Varying an antibody against a Nif11 domain protein

The target is a Nif11 domain-containing protein from Clostridia: MEGENMTFKQLFFRLYDRKITSGEMSFGQTGIRKDQFTKLCTEDGFVFSKEELTDICRRMGASEEEREALFEAASRFW

The starting antibody Fv is: VH: QVQLVQSGAEVKKPGASVKVSCKASGYGANYAAIHWVRQAPGQGLEWMGYIFIYFGVTKYNEKFKGKATMTSDTSASTAYMELSSLRSDDTAVYYCARSPQGGRFFLSYWGQGTTVTVSS VL: DIVMTQSPSTLSASVGDRVTITCKASQSIIYLLAWYQQKPGKAPKLLISDASTLQSGVPSRFSGSGSGTEFTLTISSLQPDDFATYFCQQYYSDSITFGQGTKLEIK

Structure prediction before any mutation:
């Protein structure tokens, strides 16, 4: 059975690329601190808190589908 | 308008060092990962590592730890790779390439390549 | 490391041929695979991301398929401009890896 599960990091960076790397919005508008971004890149299993992720998704304009996927992936670590 | 422009070709002797630059332009360039990929003459592509220009976060292919050092300058939107203690088998074309941020590292844009020749 | 194995290493074909290049991953990478074209003296060019998503400006004769461990790049009707070396690359891991390449030569 081929795996369909994306990690939190993979899902988050799809949203990040759509909004930030594309130039649609700036990093400062996300509510993410630089030290959190470093942890996301370097620490296995890092996820934002539920409250943080809620705010980040709102700020970044995550779609309902993106938000649901991100919350599902993150919930394993809350 | 995304563009990666690399520094020019280098000819070095064994034991020397070289620092290759990759200037990234275009919207969002500082927030993307810049990868370094080498290609020895007649060979395939070999990933060396990445750096996020704005964040300074790096990851190295284990093979190149101790050989390559990646740094960045956010104000210049430039990534650098320094190769130390050069040997003849470091002769290659060195590319920088831009990918989306972590977890989605397909290489959308490539620099023109920098030829580093190491000869006695 | 996730090892990417391409086949064939060299492929001879004629203009108009349908060609298929295969890439096999040592473990599942879901669909996180890219294909590149490289001509001599030039940087690689991204053709396909996410196994099957054709990049802007890439001719529709190129297509990609597969998931898990086996992937294919297909050129439906080979053109003179398509003679090049092709690489697959996984990005399931942050430590990305390339296949060894497939050289597509004129018969």
């Amino acid at each position: 059975m081929e795996g369909e599960n994306m990690t939190f990091k993979q899902l988050f960076f799809r949203l990040y690329d759509r909004k930030i790397t594309s130039g649609e919005m700036s990093f400062g508008q996300t509510g993410i601190r630089k030290d959190q971004f470093t942890k996301l890149c370097t620490e296995d299993g890092f996820v934002f808190s539920k409250e943080e992720l809620t705010d980040i998704c709102r700020r970044m304009g995550a779609s309902e589908e993106e938000r649901e996927a991100l919350f599902e992936a993150a919930s394993r670590f809350w | 308008q995304v563009q990666l422009v690399q520094s020019g070709a280098e000819v070095k002797k064994p034991g020397a060092s070289v620092k290759v630059s990759c200037k990234a332009s275009g919207y969002g360039a500082n927030y993307a990962a810049i990868h370094w990929v080498r290609q020895a003459p007649g060979q395939g592509l070999e990933w060396m590592g990445y750096i996020f220009i704005y964040f300074g976060v790096t990851k190295y292919n284990e093979k190149f730890k101790g050989k390559a050092t990646m740094t960045s300058d956010t104000s210049a939107s430039t990534a650098y790779m320094e190769l130390s203690s050069l040997r003849s088998d470091d002769t290659a074309v060195y590319y920088c390439a831009r990918s989306p941020q972590g977890g989605r590292f397909f290489l959308s844009y490539w620099g023109q390549g920098t030829t580093v020749t190491v000869s006695s | 490391d996730i090892v990417m194995t391409q086949s064939p290493s060299t492929l001879s074909a004629s203009v108009g041929d349908r060609v298929t290049i295969t890439c096999k991953a040592s473990q599942s990478i879901i669909y996180l695979l890219a294909w590149y074209q490289q001509k001599p003296g030039k940087a690689p060019k991204l053709l396909i991301s996410d196994a099957s998503t054709l990049q802007s400006g890439v001719p529709s004769r190129f297509s990609g398929s597969g998931s898990g461990t086996e992937f294919t790049l297909t050129i439906s009707s080979l053109q003179p401009d398509d003679f090049a070396t092709y690489f697959c690359q996984q990005y399931y891991s942050d430590s990305i890896t390339f296949g060894q390449g497939t050289k597509l030569e004129i018969k």

Every structure and binding change here is a computer prediction, not a measurement.

In the first variant, H:serine 99 goes to histidine and L:tyrosine 31 to phenylalanine (H: and L: mark the heavy and light chains, each numbered sequentially; target residues have no prefix). The serine has no steady contact, and the tyrosine grazes Met6 and Arg14. Does this damage binding? It doesn't; predicted binding improves, and both mutations join the running best. H:His99 rests against Thr21, while L:Phe31 keeps the same faint contacts. The added packing may explain the gain, though neither mutation is tested alone.

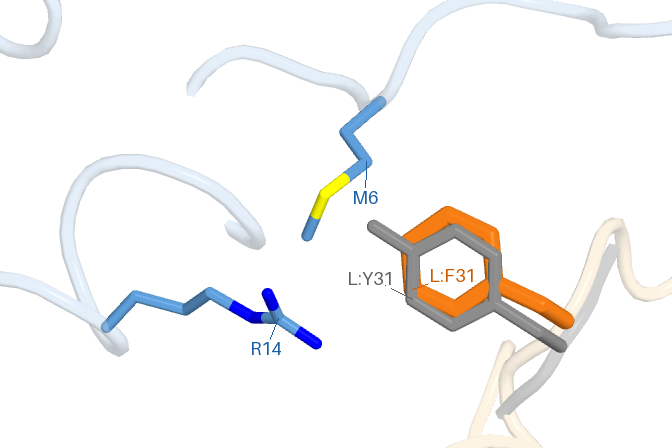
L:tyrosine 31 to phenylalanine beside Met6 and Arg14, with the old side chain gray, the new one orange and target residues blue. Here and below, any dashes link polar atoms that lie close in one sampled model; some don't hold up in repeat predictions, and the text doesn't count them.

H:Phe52 lies against Phe13, Phe37 and Cys41, and H:Tyr54 against Lys34. Are H:phenylalanine 52 to tryptophan and H:tyrosine 54 to aspartate expected to increase affinity? No; a large decrease is expected. The pose shifts, the tryptophan meets Cys41 and Thr42 but neither phenylalanine, and the aspartate finds no steady partner. Lost aromatic packing is a likely cause.

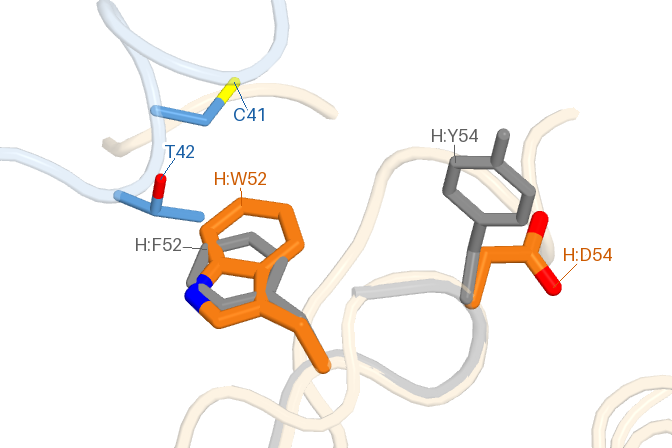
H:phenylalanine 52 to tryptophan and H:tyrosine 54 to aspartate near Cys41 and Thr42, with the old binder laid onto the new pose.

H:Phe55 nestles among Phe27, Lys34 and Phe37, while H:Gly102 brushes Asp17 and Arg18. Should we worry about H:phenylalanine 55 to methionine with H:glycine 102 to asparagine? Yes, binding is predicted to worsen sharply. No reliable pose emerges, so contacts cannot tell us why.

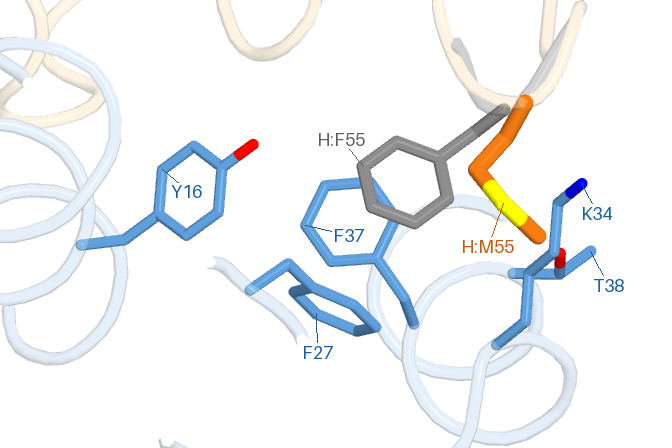
H:phenylalanine 55 to methionine, overlaid on the earlier pose near Phe27, Lys34 and Phe37.

How does H:phenylalanine 55 to tryptophan look in that same patch, paired with L:serine 28 to tyrosine, where the serine hydrogen-bonds to Glu4? Very poor; modelled binding deteriorates greatly. The tryptophan keeps the old partners and adds Arg33, but H:Tyr54 loses Lys34, and L:Tyr28 only skims Asn5. Crowding and the missing hydrogen bond could both contribute.

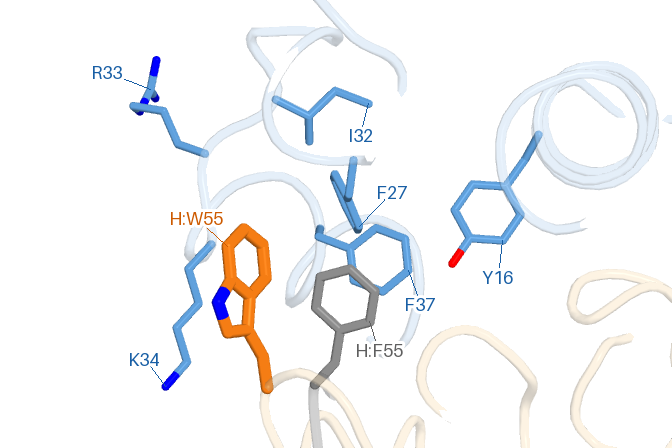
H:phenylalanine 55 to tryptophan among Phe27, Arg33, Lys34 and Phe37.

H:Pro100 just reaches Asp17, and H:Gly103 lightly touches Phe13, Arg14 and Asp17. Do H:proline 100 to glutamine and H:glycine 103 to arginine damage binding? They do; predicted binding suffers badly, and the antibody cannot be placed with confidence. Proline and glycine often set a loop's shape, so replacing them may distort this one.

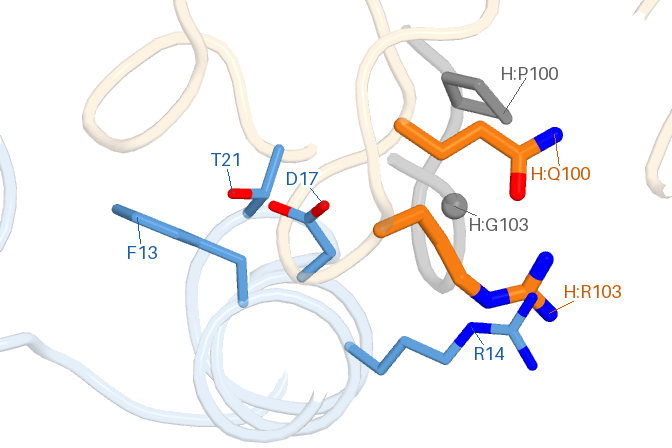
H:proline 100 to glutamine and H:glycine 103 to arginine, overlaid on the earlier pose near Phe13, Arg14 and Asp17.

H:Arg104 presses against the likewise positive Arg14, and L:Ile30 against Glu4 and Met6. Should H:arginine 104 to glutamate with L:isoleucine 30 to arginine raise affinity? No; a decrease is expected. The glutamate forms a salt bridge with Arg14, and the new arginine hydrogen-bonds to the backbone of Gly3 and Asn5. H:His99 loses Thr21, but these mostly favorable contacts do not explain the drop.

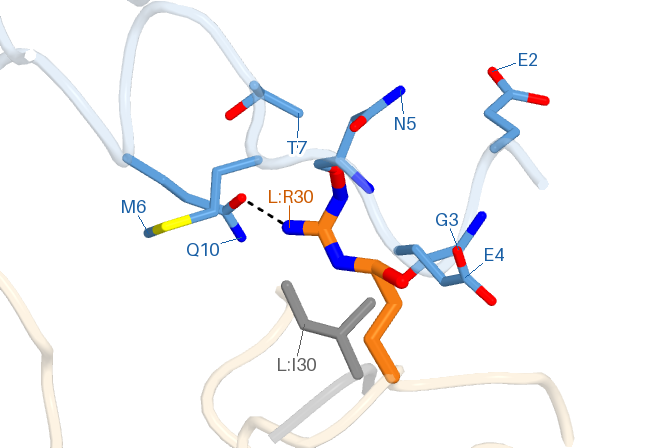
L:isoleucine 30 to arginine beside Gly3, Glu4, Asn5 and Met6.

H:Tyr31 leans on Ile20 and Phe27, and L:Asp50 makes a salt bridge with Arg14. Are H:tyrosine 31 to threonine and L:aspartate 50 to asparagine cause for concern? Yes, binding is predicted to be far weaker. The shorter threonine keeps Ile20 but misses Phe27, and the neutral asparagine gives up the salt bridge. Either loss could matter.

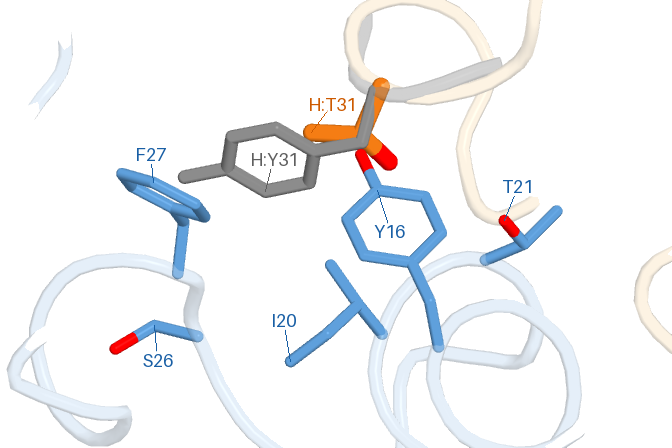
H:tyrosine 31 to threonine near Tyr16, Ile20 and Phe27.

H:Val57 touches Thr38 and Cys41, next to H:Phe55 on its aromatic patch. How do H:phenylalanine 55 to glutamine and H:valine 57 to asparagine look? Poor; computed binding falls steeply. There is no trustworthy pose to inspect, but polar amides plausibly suit this largely hydrophobic surface badly.

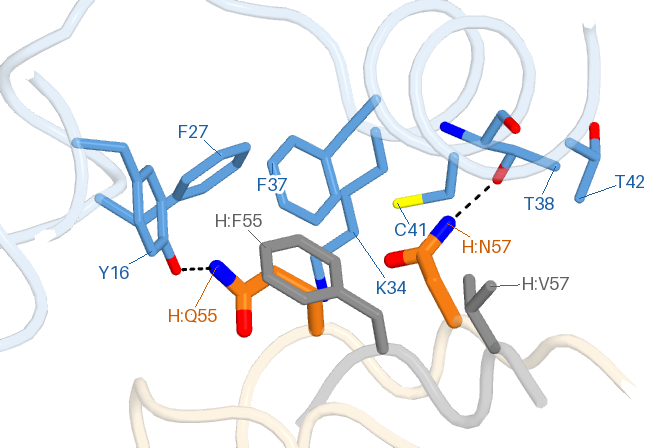
H:phenylalanine 55 to glutamine and H:valine 57 to asparagine with Phe27, Phe37, Thr38 and Cys41.

H:Tyr31 and H:Phe55 share Phe27 as a partner. Do H:tyrosine 31 to glutamate and H:phenylalanine 55 to tryptophan harm binding? They do; predicted binding suffers. The tryptophan adds a hydrogen bond to Tyr16, but H:Tyr54 again loses Lys34. Glutamate, like threonine, misses Phe27, suggesting that a ring serves this position better.

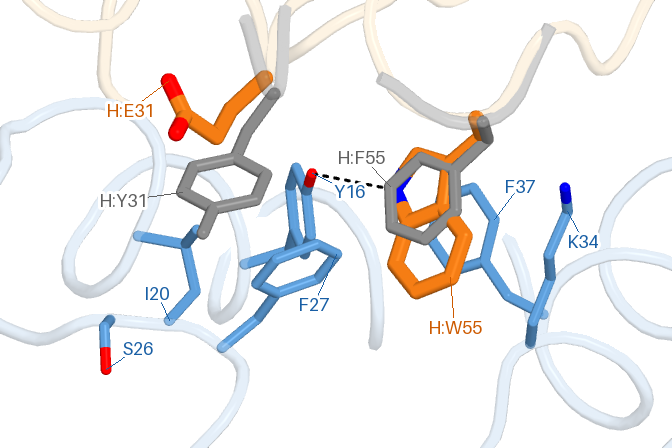
H:tyrosine 31 to glutamate and H:phenylalanine 55 to tryptophan around Tyr16, Ile20 and Phe27.

Is affinity expected to rise with H:phenylalanine 55 to isoleucine, facing Phe27, Lys34 and Phe37, and L:isoleucine 30 to leucine, facing Glu4 and Met6? No; it is expected to fall. H:Ile55 keeps the same partners, but H:Tyr31 slips off Phe27 and H:Tyr54 off Lys34, while L:Leu30 moves to Asn5. Shape seems to matter as well as hydrophobicity.

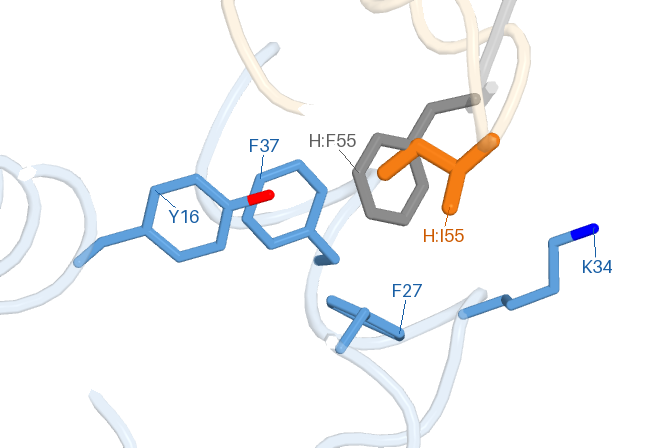
H:phenylalanine 55 to isoleucine among Tyr16, Phe27, Lys34 and Phe37.

H:Val57 sits on Thr38 and Cys41, and H:Arg104 on Arg14. Should H:valine 57 to leucine with H:arginine 104 to lysine worry us? Yes, binding is predicted to worsen. The leucine also reaches Phe37, but H:Phe52 loses Cys41, perhaps through crowding. The lysine retains the positive charge while only grazing Met6 and Asp17.

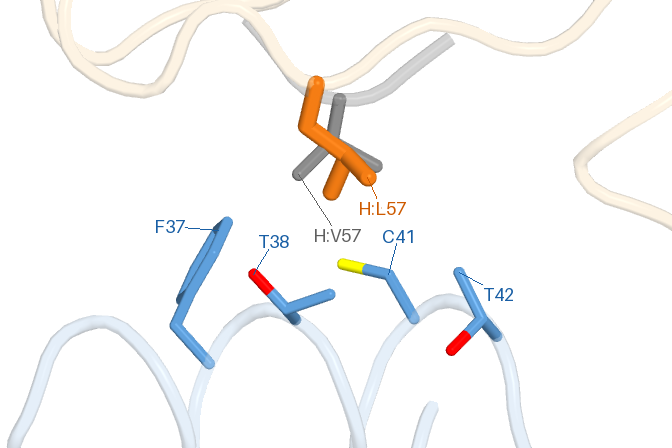
H:valine 57 to leucine beside Phe37, Thr38 and Cys41.

How does H:phenylalanine 55 to tyrosine, at the Phe27 and Phe37 patch, look alongside H:arginine 98 to lysine, where the arginine brushes Thr21? Very poor; modelled binding deteriorates sharply, leaving no dependable pose. Burying a hydroxyl may be costly, or the arginine may support its loop, but contacts cannot settle it.

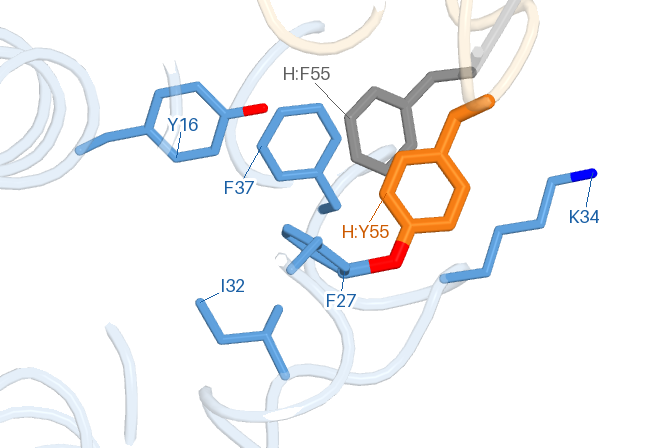
H:phenylalanine 55 to tyrosine with Phe27, Lys34 and Phe37.

H:Arg104 still abuts Arg14, and L:Ile96 has no steady target contact. Do H:arginine 104 to leucine and L:isoleucine 96 to alanine damage binding? They don't; predicted binding improves, and both join the running best. The leucine settles on Phe13, the H:Gly103 backbone hydrogen-bonds to Asp17, and L:Leu32 meets Gln10. Trading charge repulsion for hydrophobic packing is a plausible reason, although the alanine, still off the target, could help indirectly.

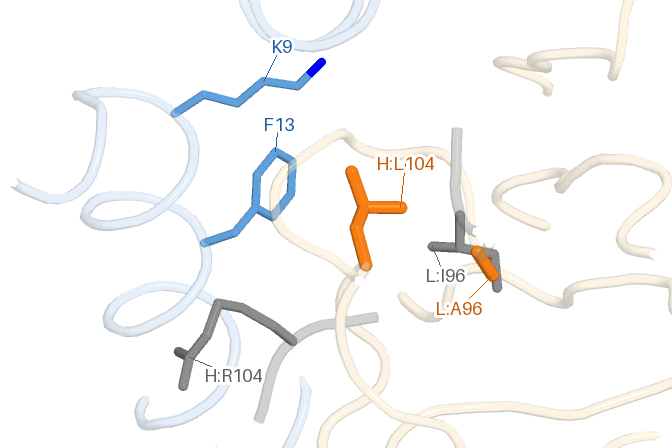
H:arginine 104 to leucine and L:isoleucine 96 to alanine with Lys9 and Phe13, the old binder laid onto the new pose.

H:Phe105 rests on Phe13 and Arg14, and L:Phe31 now on Met6. Should H:phenylalanine 105 to tyrosine with L:phenylalanine 31 to tyrosine increase affinity? No; a decrease is expected. H:Tyr105 hydrogen-bonds to the Gln10 backbone but leaves Phe13, and L:Tyr31 only skims Met6. The new bond apparently fails to repay the lost packing.

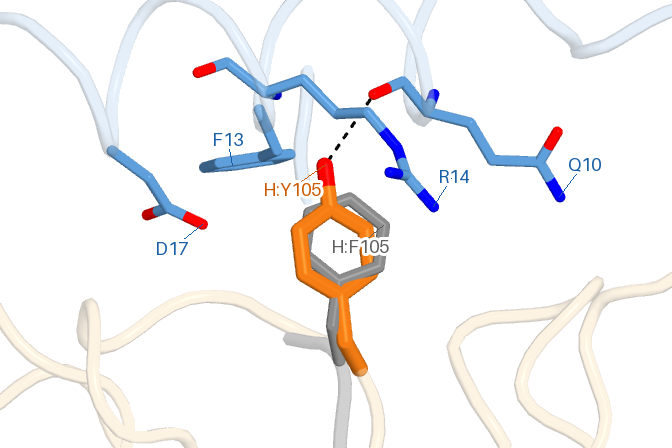
H:phenylalanine 105 to tyrosine near Gln10, Phe13 and Arg14.

H:Tyr54 lies along Lys34, and H:Gln101 against Asp17 and Ser22. Is there reason to fear H:tyrosine 54 to glutamine with H:glutamine 101 to histidine? Yes, binding is predicted to worsen greatly. H:Gln54 holds no steady contact, like the earlier aspartate, and the histidine merely brushes Asp17 and Thr21. Looser packing at both sites is the likely cost.

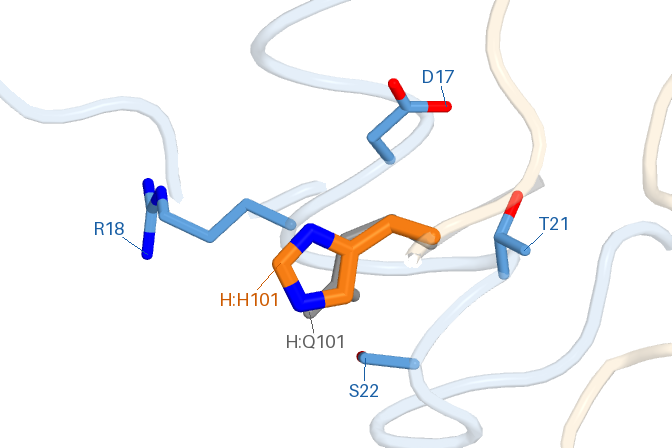
H:glutamine 101 to histidine beside Asp17, Thr21 and Ser22.

The best design overall combines H:serine 99 to histidine, H:arginine 104 to leucine, L:tyrosine 31 to phenylalanine and L:isoleucine 96 to alanine, and is predicted to bind far better than the start.

Its sequence is: VH: QVQLVQSGAEVKKPGASVKVSCKASGYGANYAAIHWVRQAPGQGLEWMGYIFIYFGVTKYNEKFKGKATMTSDTSASTAYMELSSLRSDDTAVYYCARHPQGGLFFLSYWGQGTTVTVSS VL: DIVMTQSPSTLSASVGDRVTITCKASQSIIFLLAWYQQKPGKAPKLLISDASTLQSGVPSRFSGSGSGTEFTLTISSLQPDDFATYFCQQYYSDSATFGQGTKLEIK

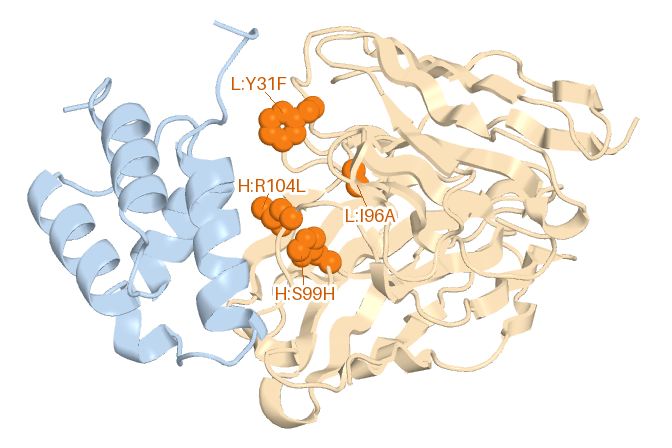
The final complex, with the target pale blue, the binder pale orange and side chains that differ from the start as orange spheres.

So what does this target want? Mutations come in pairs here, so preferences at single positions are inferences. The predictions favor aromatic rings at H:Tyr31, H:Phe52, H:Tyr54 and H:Phe55, which together cover Phe13, Ile20, Phe27, Lys34 and Phe37, with the small hydrophobic H:Val57 on Thr38 and Cys41. Every variant that replaces H:Phe55 fares worse, even with another ring.

They also favor nonpolar side chains on Phe13, supplied by H:Leu104 and H:Phe105, and on Met6, supplied by L:Ile30 and L:Phe31. Acidic L:Asp50 and L:Asp94 pair with Arg14 and Lys9, while H:Gln101 and the H:Gly103 backbone meet Asp17. H:His99 is retained, though its Thr21 contact is not evident in the final interface.

The predictions argue against charge at H:104, polar swaps on the hydrophobic patches, and replacing the proline and glycines of the third heavy-chain loop. An added hydrogen bond or salt bridge is no guarantee of better predicted binding when existing packing is lost along the way.